The surface that the binder covered had two neighbouring parts: a stretch of beta strands with exposed backbone and acidic side chains, and a helical patch built around a phenylalanine. The target was a bacterial protein, a putative Zn-dependent hydrolase of the beta-lactamase fold, and its partner was a 70-residue minibinder. All structures and binding effects described here were computed, and none was measured.

Target sequence: MALPMDITFISGQTFKIKGRTGITLTDPIGPTIESLNGEKKTFTGPGEYEVSGISIIGISTDDGTLFIYEVDGLRICHVGNLKKKLPENKLSFIGDIDILLTSIGPETIEIIQQIESYYVIPFDYESQEQLDKFLKDSGLTVEKMSKFSLKKEEIIEESSAQVIVLEKN

Starting binder sequence: VKIVTKKQFREIMAERAEEIGSERLAERAKEVGERYEKHNGYGEEGRFIYEILGKEVTLKAIFYSEEEAQ

The two are predicted to dock like this:
């Protein structure tokens, strides 16, 4: 039916999320949406933004703003510079997440457990060794690929989470 | 910036949705209201920027509970 939503890794903490109505980049300063006219707009800070059929929610934390991208019915959470477990009020604000984009740190496994997404995509890890330890400690199924494609209807709601390692093409 | 309860936010956004003729904005306003219900006493400023049907709707708001608004 519709084309899938695609996620590709760009660099650092930046991913490109391509939906059927537009493209957004998870830039460090904040989300950037590319409109049909080729204009780029960057949004920063807490709030809610909707442009070109892409919805984005910014939620403040002690470590900065995390962002939730709603693209093609999928909810993607980019934790930004989050370092600590989320307080309960922030966790309830975040709600259901399909795909979690997260850095690797001492509390990352706990954050994954709090958010309970179907997919976890790590970014900005310091070394292959750090990534390998995270993968082992997570105990989750792992797939490696250069492009992650997903349709909302493909999600099996009671499935266990898995890790997707996105590699630069 | 407006200091609003969840109900007041919904009323503002519903008016904006009617002005531009957007069912999408009306639905979004309901979703935002429901989401923000869970952070009573949050107090942080948020930006709400929507480009729908060629129109931009912008609102800066701080959410307060009904009790704090009294």
């Amino acid at each position: 039916m519709a084309l899938p939503m695609d996620i590709t890794f760009i660099s650092g903490q930046t991913f490109k999320i391509k939906g059927r109505t537009g493209i957004t980049l998870t830039d460090p300063i904040g989300p950037t949406i590319e409109s049909l006219n080729g204009e780029k707009k960057t949004f920063t800070g807490p709030g809610e933004y909707e442009v070109s059929g892409i919805s984005i929610i910014g939620i403040s934390t002690d470590d900065g703003t995390l962002f939730i991208y709603e693209v093609d019915g999928l909810r993607i959470c980019h934790v930004g510079n989050l370092k600590k477990k989320l307080p309960e009020n922030k966790l309830s604000f975040i709600g259901d997440i399909d795909i979690l984009l997260t850095s690797i740190g001492p509390e990352t496994i706990e954050i994954i457990q709090q958010i309970e997404s179907y997919y976890v995509i790590p970014f900005d890890y310091e070394s292959q060794e750090q990534l390998d330890k995270f993968l082992k400690d997570s105990g989750l199924t792992v797939e490696k690929m250069s492009k992650f494609s997903l349709k909302k209807e493909e999600i099996i709601e009671e499935s266990s989470a898995q890790v997707i390692v996105l590699e630069k093409n | 910036v407006k200091i609003v309860t969840k109900k007041q936010f919904r009323e503002i956004m519903a008016e904006r949705a009617e002005e531009i003729g957007s069912e999408r904005l009306a639905e979004r306003a309901k979703e935002v209201g429901e989401r923000y219900e869970k952070h009573n006493g949050y107090g942080e400023e948020g930006r709400f920027i929507y480009e729908i049907l060629g129109k931009e709707v912008t609102l800066k708001a701080i959410f307060y509970s009904e009790e704090e608004a009294q």

The binder's second strand paired with the backbone of target Pro46, Glu48 and Glu50. Its second helix offered arginines to those glutamates and rested against target Phe93. Each design was made from the best design so far, initially this one, and compared with it.

The first change, Y50K, replaced a second-strand tyrosine that hydrogen-bonded to target Glu48 and lay against Glu48 and Glu50. Predicted affinity fell, and the binder could no longer be placed reliably. Lysine might seem suited to an acidic surface, but its charge apparently could not substitute for the ring and hydroxyl.

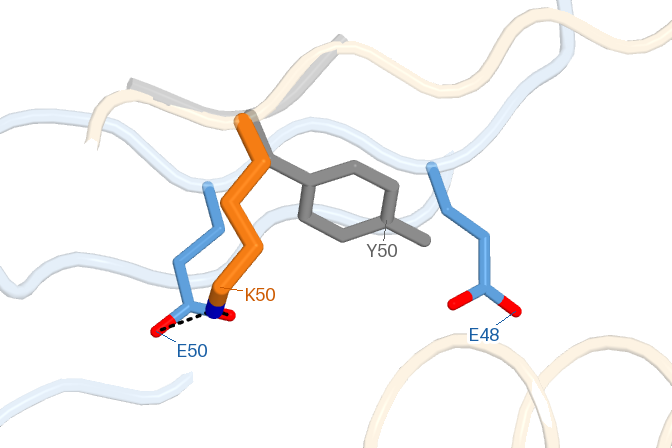
Y50K beside target Glu48 and Glu50, with the old side chain in gray, the new one in orange and target residues in blue. These views use one predicted model apiece and draw its polar contacts as dashes; the text follows the consensus of the predictions, so the two can differ.

G46Q put a side chain on a second-strand glycine that only grazed target Pro46 and Gly47. Predicted affinity rose, and the change was kept. The glutamine rested on Pro46 and hydrogen-bonded to the Gly47 backbone, probably making use of surface that glycine could not reach.

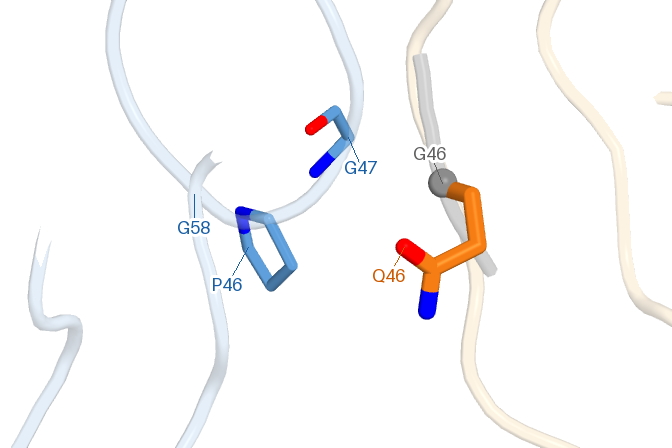
G46Q with target Pro46, Gly47 and Gly58.

Y36K+H39S altered two second-helix residues that lay against target Phe93; binder His39 also touched target Ser92 and hydrogen-bonded to its backbone. Predicted affinity decreased. Lys36 hardly reached the target, Ser39 retained only the Phe93 contact, and binder Gln46 lost its hydrogen bond. Removing both rings likely left the helical patch less well covered.

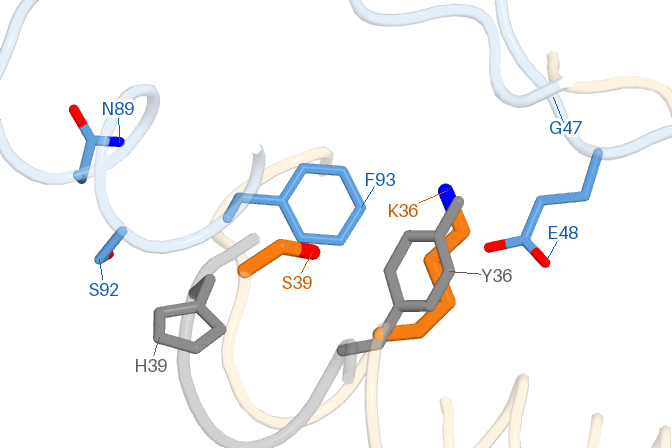
Y36K+H39S near target Glu48, Ser92 and Phe93.

G41M+R47T changed a loop glycine with no lasting target contact and a second-strand arginine. Binder Arg47 hydrogen-bonded to target Thr44, paired with the backbone of Pro46 and Glu48, and leaned on Tyr49. Predicted affinity increased greatly, and both changes were carried forward. Binder Met41 settled against target Lys90 and Phe93, while Thr47 kept the pairing and the Tyr49 contact but let go of Thr44. Binder His39 and Asn40 gained backbone hydrogen bonds to target Asn89. Added nonpolar contact and threonine's preference for strands may both have helped, though neither change was tested alone.

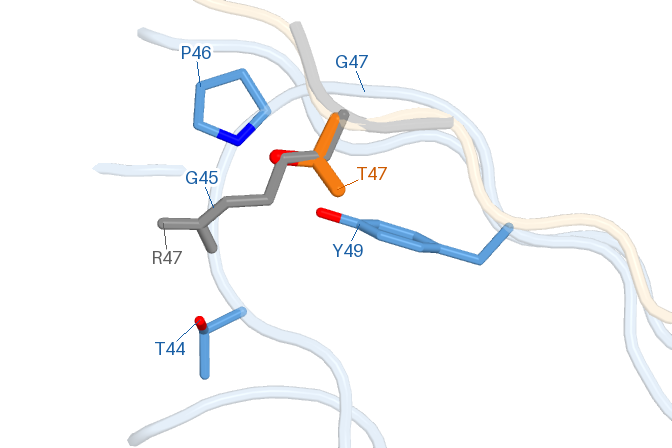
R47T with target Thr44, Pro46 and Tyr49.

In H39S+Q46T, the histidine being replaced now hydrogen-bonded to target Asn89, Ser92 and Phe93, and the glutamine engaged target Pro46 and Gly47. Predicted affinity fell steeply. Serine touched only Phe93, and threonine scarcely met either of glutamine's partners. Both side chains were probably too short, though their shares of the loss could not be separated.

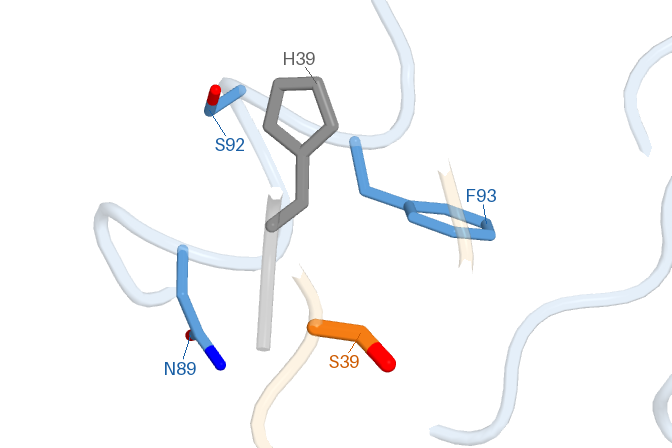
H39S with target Asn89, Ser92 and Phe93.

N40E replaced a loop asparagine that made a backbone hydrogen bond to target Asn89. Predicted affinity stayed about level, so asparagine remained. Glutamate only brushed Asn89, suggesting that the bond contributed little.

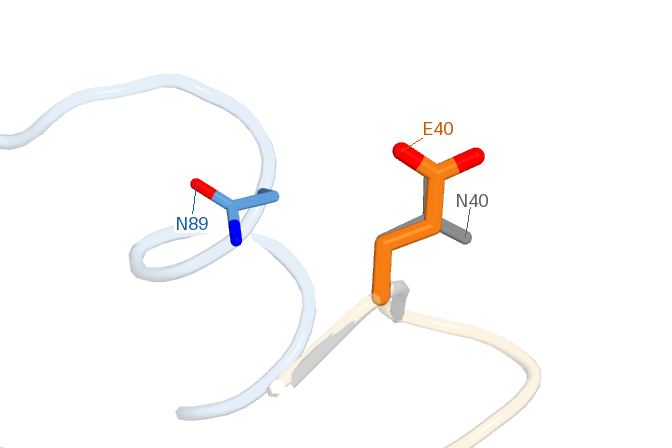
N40E beside target Asn89.

E51I exchanged a second-strand glutamate that formed a salt bridge with target Lys41, paired with the Glu50 backbone and touched Val51. Predicted affinity was essentially unchanged, and the change was not kept. Isoleucine preserved the pairing and lay against Lys41 and Val51, so nonpolar contact may have made up for the missing charge.

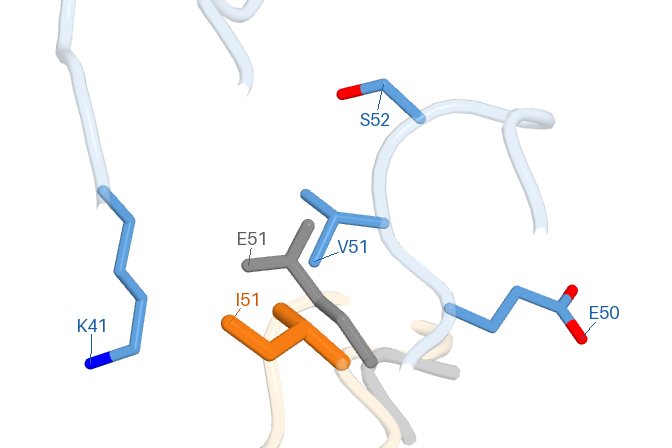
E51I with target Lys41, Glu50 and Val51.

R35F+F48Y involved two neighbours of target Glu48. Binder Arg35, in the second helix, formed a salt bridge with it and touched target Phe93, while binder Phe48 rested on it from the second strand. Predicted affinity decreased sharply. Phe35 still met Phe93 and Tyr48 still met Glu48, but the salt bridge was gone, as was one between binder Arg28 and target Glu50. Lost charge pairing was a plausible cause, although the added hydroxyl may also have cost something.

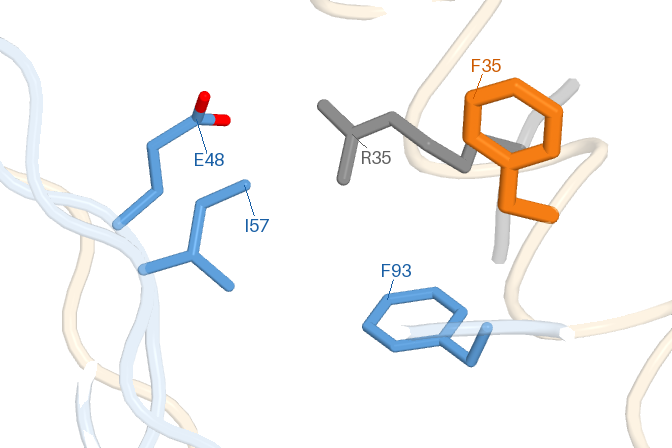
R35F with target Glu48, Ile57 and Phe93.

H39W+E44R replaced the histidine bonded to target Asn89, Ser92 and Phe93, along with a loop glutamate salt-bridged to target Lys90. A large fall in predicted affinity followed. Tryptophan touched Phe93 without histidine's hydrogen bonds, and arginine lay on target Ser60 with its positive charge near Lys90. Both poorer fit and repulsion could have contributed.

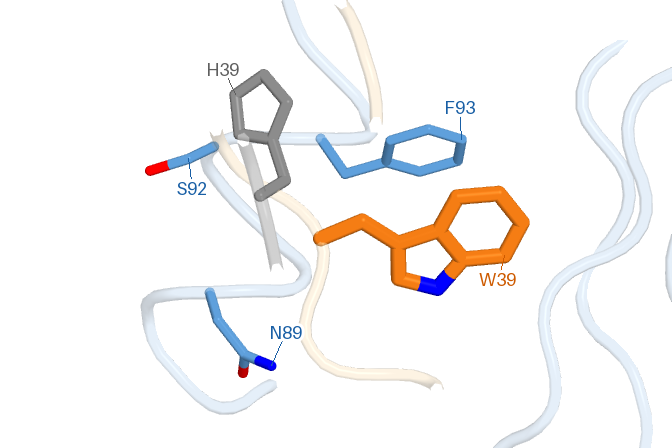
H39W beside target Asn89, Ser92 and Phe93.

R24E+Y36E changed the second helix, where Arg24 formed a salt bridge with target Glu50 and Tyr36 lay against target Phe93. Predicted affinity fell far below that of the best design so far. Binder Glu24 now put a negative charge near Glu50, and Glu36 barely reached Phe93. Acidic side chains seemed ill suited to either an acidic or an aromatic neighbour.

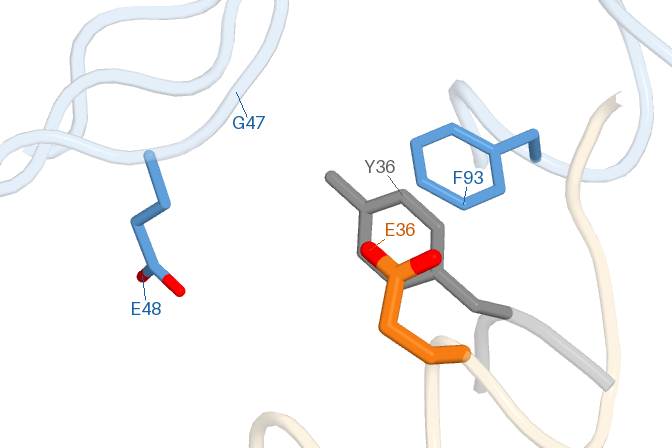
Y36E with target Gly47, Glu48 and Phe93.

N40G removed the side chain of the loop asparagine, which had its backbone hydrogen bond to target Asn89. Predicted affinity hardly moved, and asparagine was retained. Glycine made only a glancing contact, as glutamate had, again implying a tolerant position.

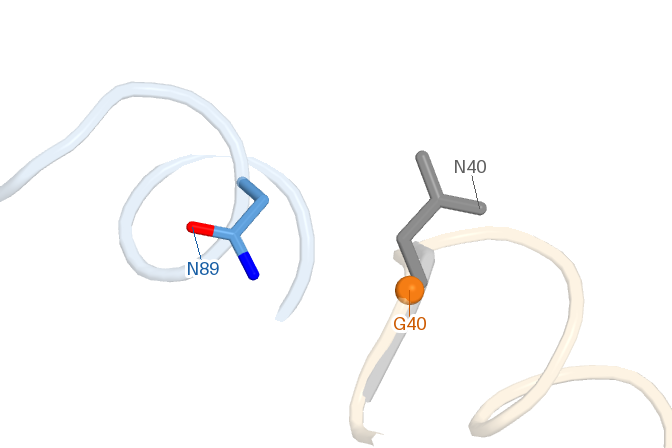
N40G beside target Asn89.

F48Y+E51H altered the second strand, where Phe48 rested on target Glu48 and Glu51 engaged target Lys41, Glu50 and Val51. Predicted affinity decreased. Tyrosine kept the Glu48 contact, and histidine kept all of glutamate's partners but formed no salt bridge. Because E51I had given up that bridge without penalty, its loss alone was an unlikely reason, and the contacts left this result unexplained.

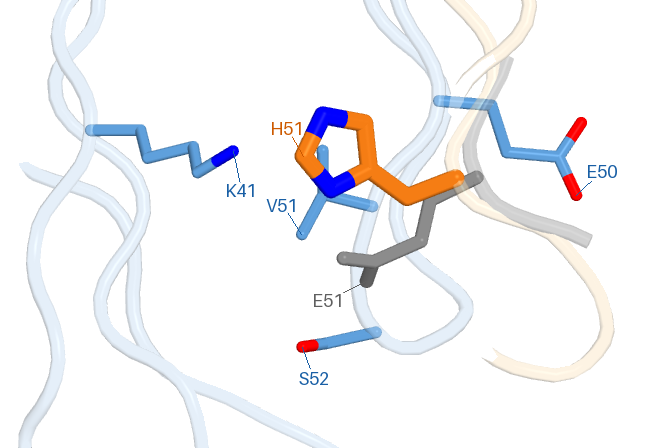
E51H with target Lys41, Glu50 and Val51.

T47W+Y50H changed the same strand. Binder Thr47 paired with target Pro46 and Glu48 and touched Tyr49, while binder Tyr50 contacted target Glu48 and Glu50. Predicted affinity fell greatly, and no dependable bound arrangement emerged. Tryptophan's bulk may have disturbed the pairing, but losing Tyr50 had already been enough to unsettle the first design.

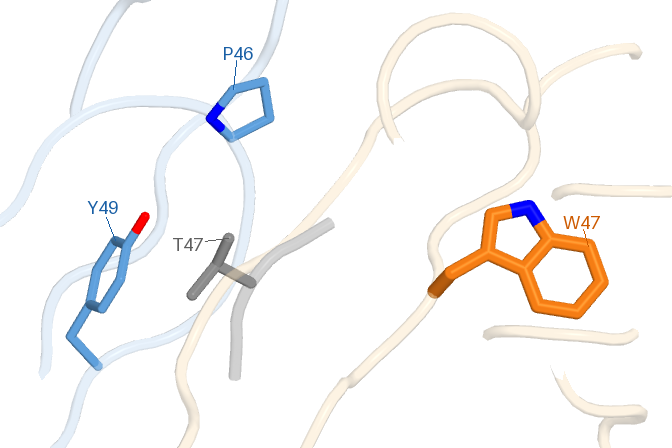
T47W near target Pro46 and Tyr49, with the variant laid onto the earlier design's pose.

R24N+H39L replaced the helix arginine paired with target Glu50 and the histidine on target Asn89, Ser92 and Phe93. There was a large decrease in predicted affinity. Asparagine found no lasting partner. Leucine kept the backbone bond to Asn89 and touched target Lys90 and Phe93, but histidine's other hydrogen bonds vanished and binder Met41 left Phe93. Nonpolar contact apparently could not offset the polar interactions lost at the two sites.

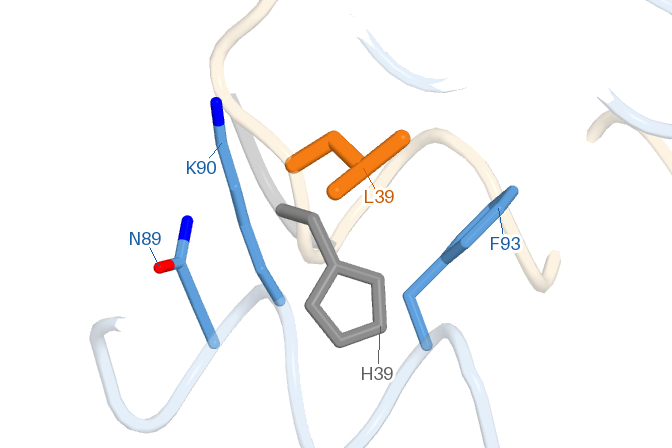
H39L near target Asn89, Lys90 and Phe93, with the old binder laid onto the new pose.

R28L+Y64I changed a second-helix arginine, salt-bridged to target Glu48 and Glu50 and hydrogen-bonded to Ser55, and a loop tyrosine with no stable target contact. Predicted affinity increased, and both changes were kept. Leucine only skimmed Glu50, isoleucine stayed off the interface, and binder Tyr36 gained contact with target Glu48. These contacts did not readily explain the gain; either change might have acted through the binder's own fold.

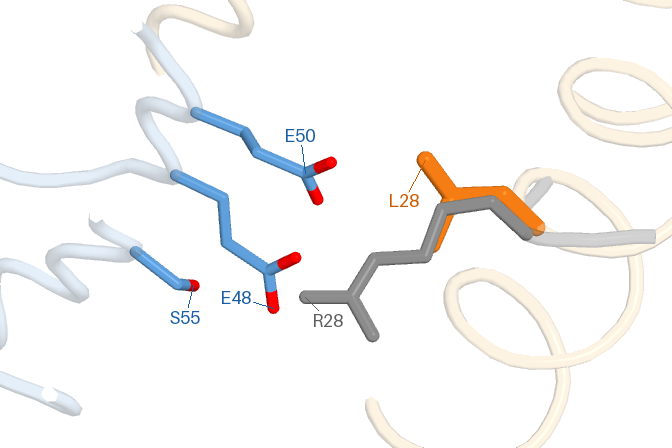
R28L with target Glu48, Glu50 and Ser55.

E56Q neutralized a third-strand glutamate that formed a salt bridge with target Lys41. Predicted affinity held about steady, and glutamate stayed. Glutamine hydrogen-bonded to the same lysine, which seemed an adequate substitute.

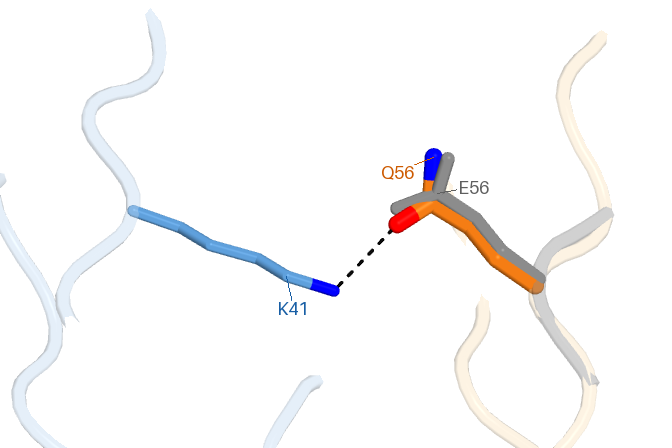
E56Q beside target Lys41.

The best design overall carried R28L+G41M+G46Q+R47T+Y64I. Its interface was modelled with confidence, and its predicted affinity was far above that of the start.

Final binder sequence: VKIVTKKQFREIMAERAEEIGSERLAELAKEVGERYEKHNMYGEEQTFIYEILGKEVTLKAIFISEEEAQ

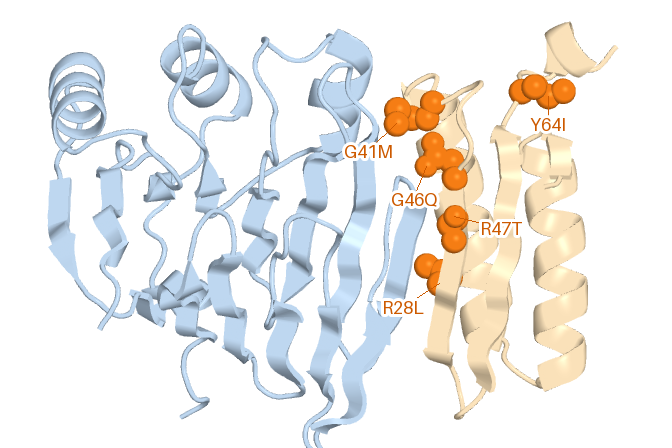
The whole final complex, with the target in pale blue, the binder in pale orange and side chains that differ from the start as orange spheres.

Taken together, the predictions favored a binder whose strand paired with target Pro46, Glu48 and Glu50 through binder positions 47, 49 and 51. Along that strand, single changes supported glutamine at 46, long enough to bond to target Gly47, and tyrosine at 50, although that tyrosine was not among the final model's contacts. Around target Phe93, they favored the binder's aromatic Tyr36, hydrogen-bonding His39 and nonpolar Met41, the last tested only alongside Thr47. Opposite target Glu50 and Glu48, they favored the positive charges of binder Arg24 and Arg35. These helix and loop preferences all rested on paired changes.

Not every polar contact appeared necessary: binder positions 40, 51 and 56 tolerated the single changes tried, and Arg28 could give way to leucine in company with Y64I. The predictions disfavored designs that put like charges near target Glu50 or Lys90, replaced binder His39 or Tyr50, or included F48Y, although that change was never examined alone.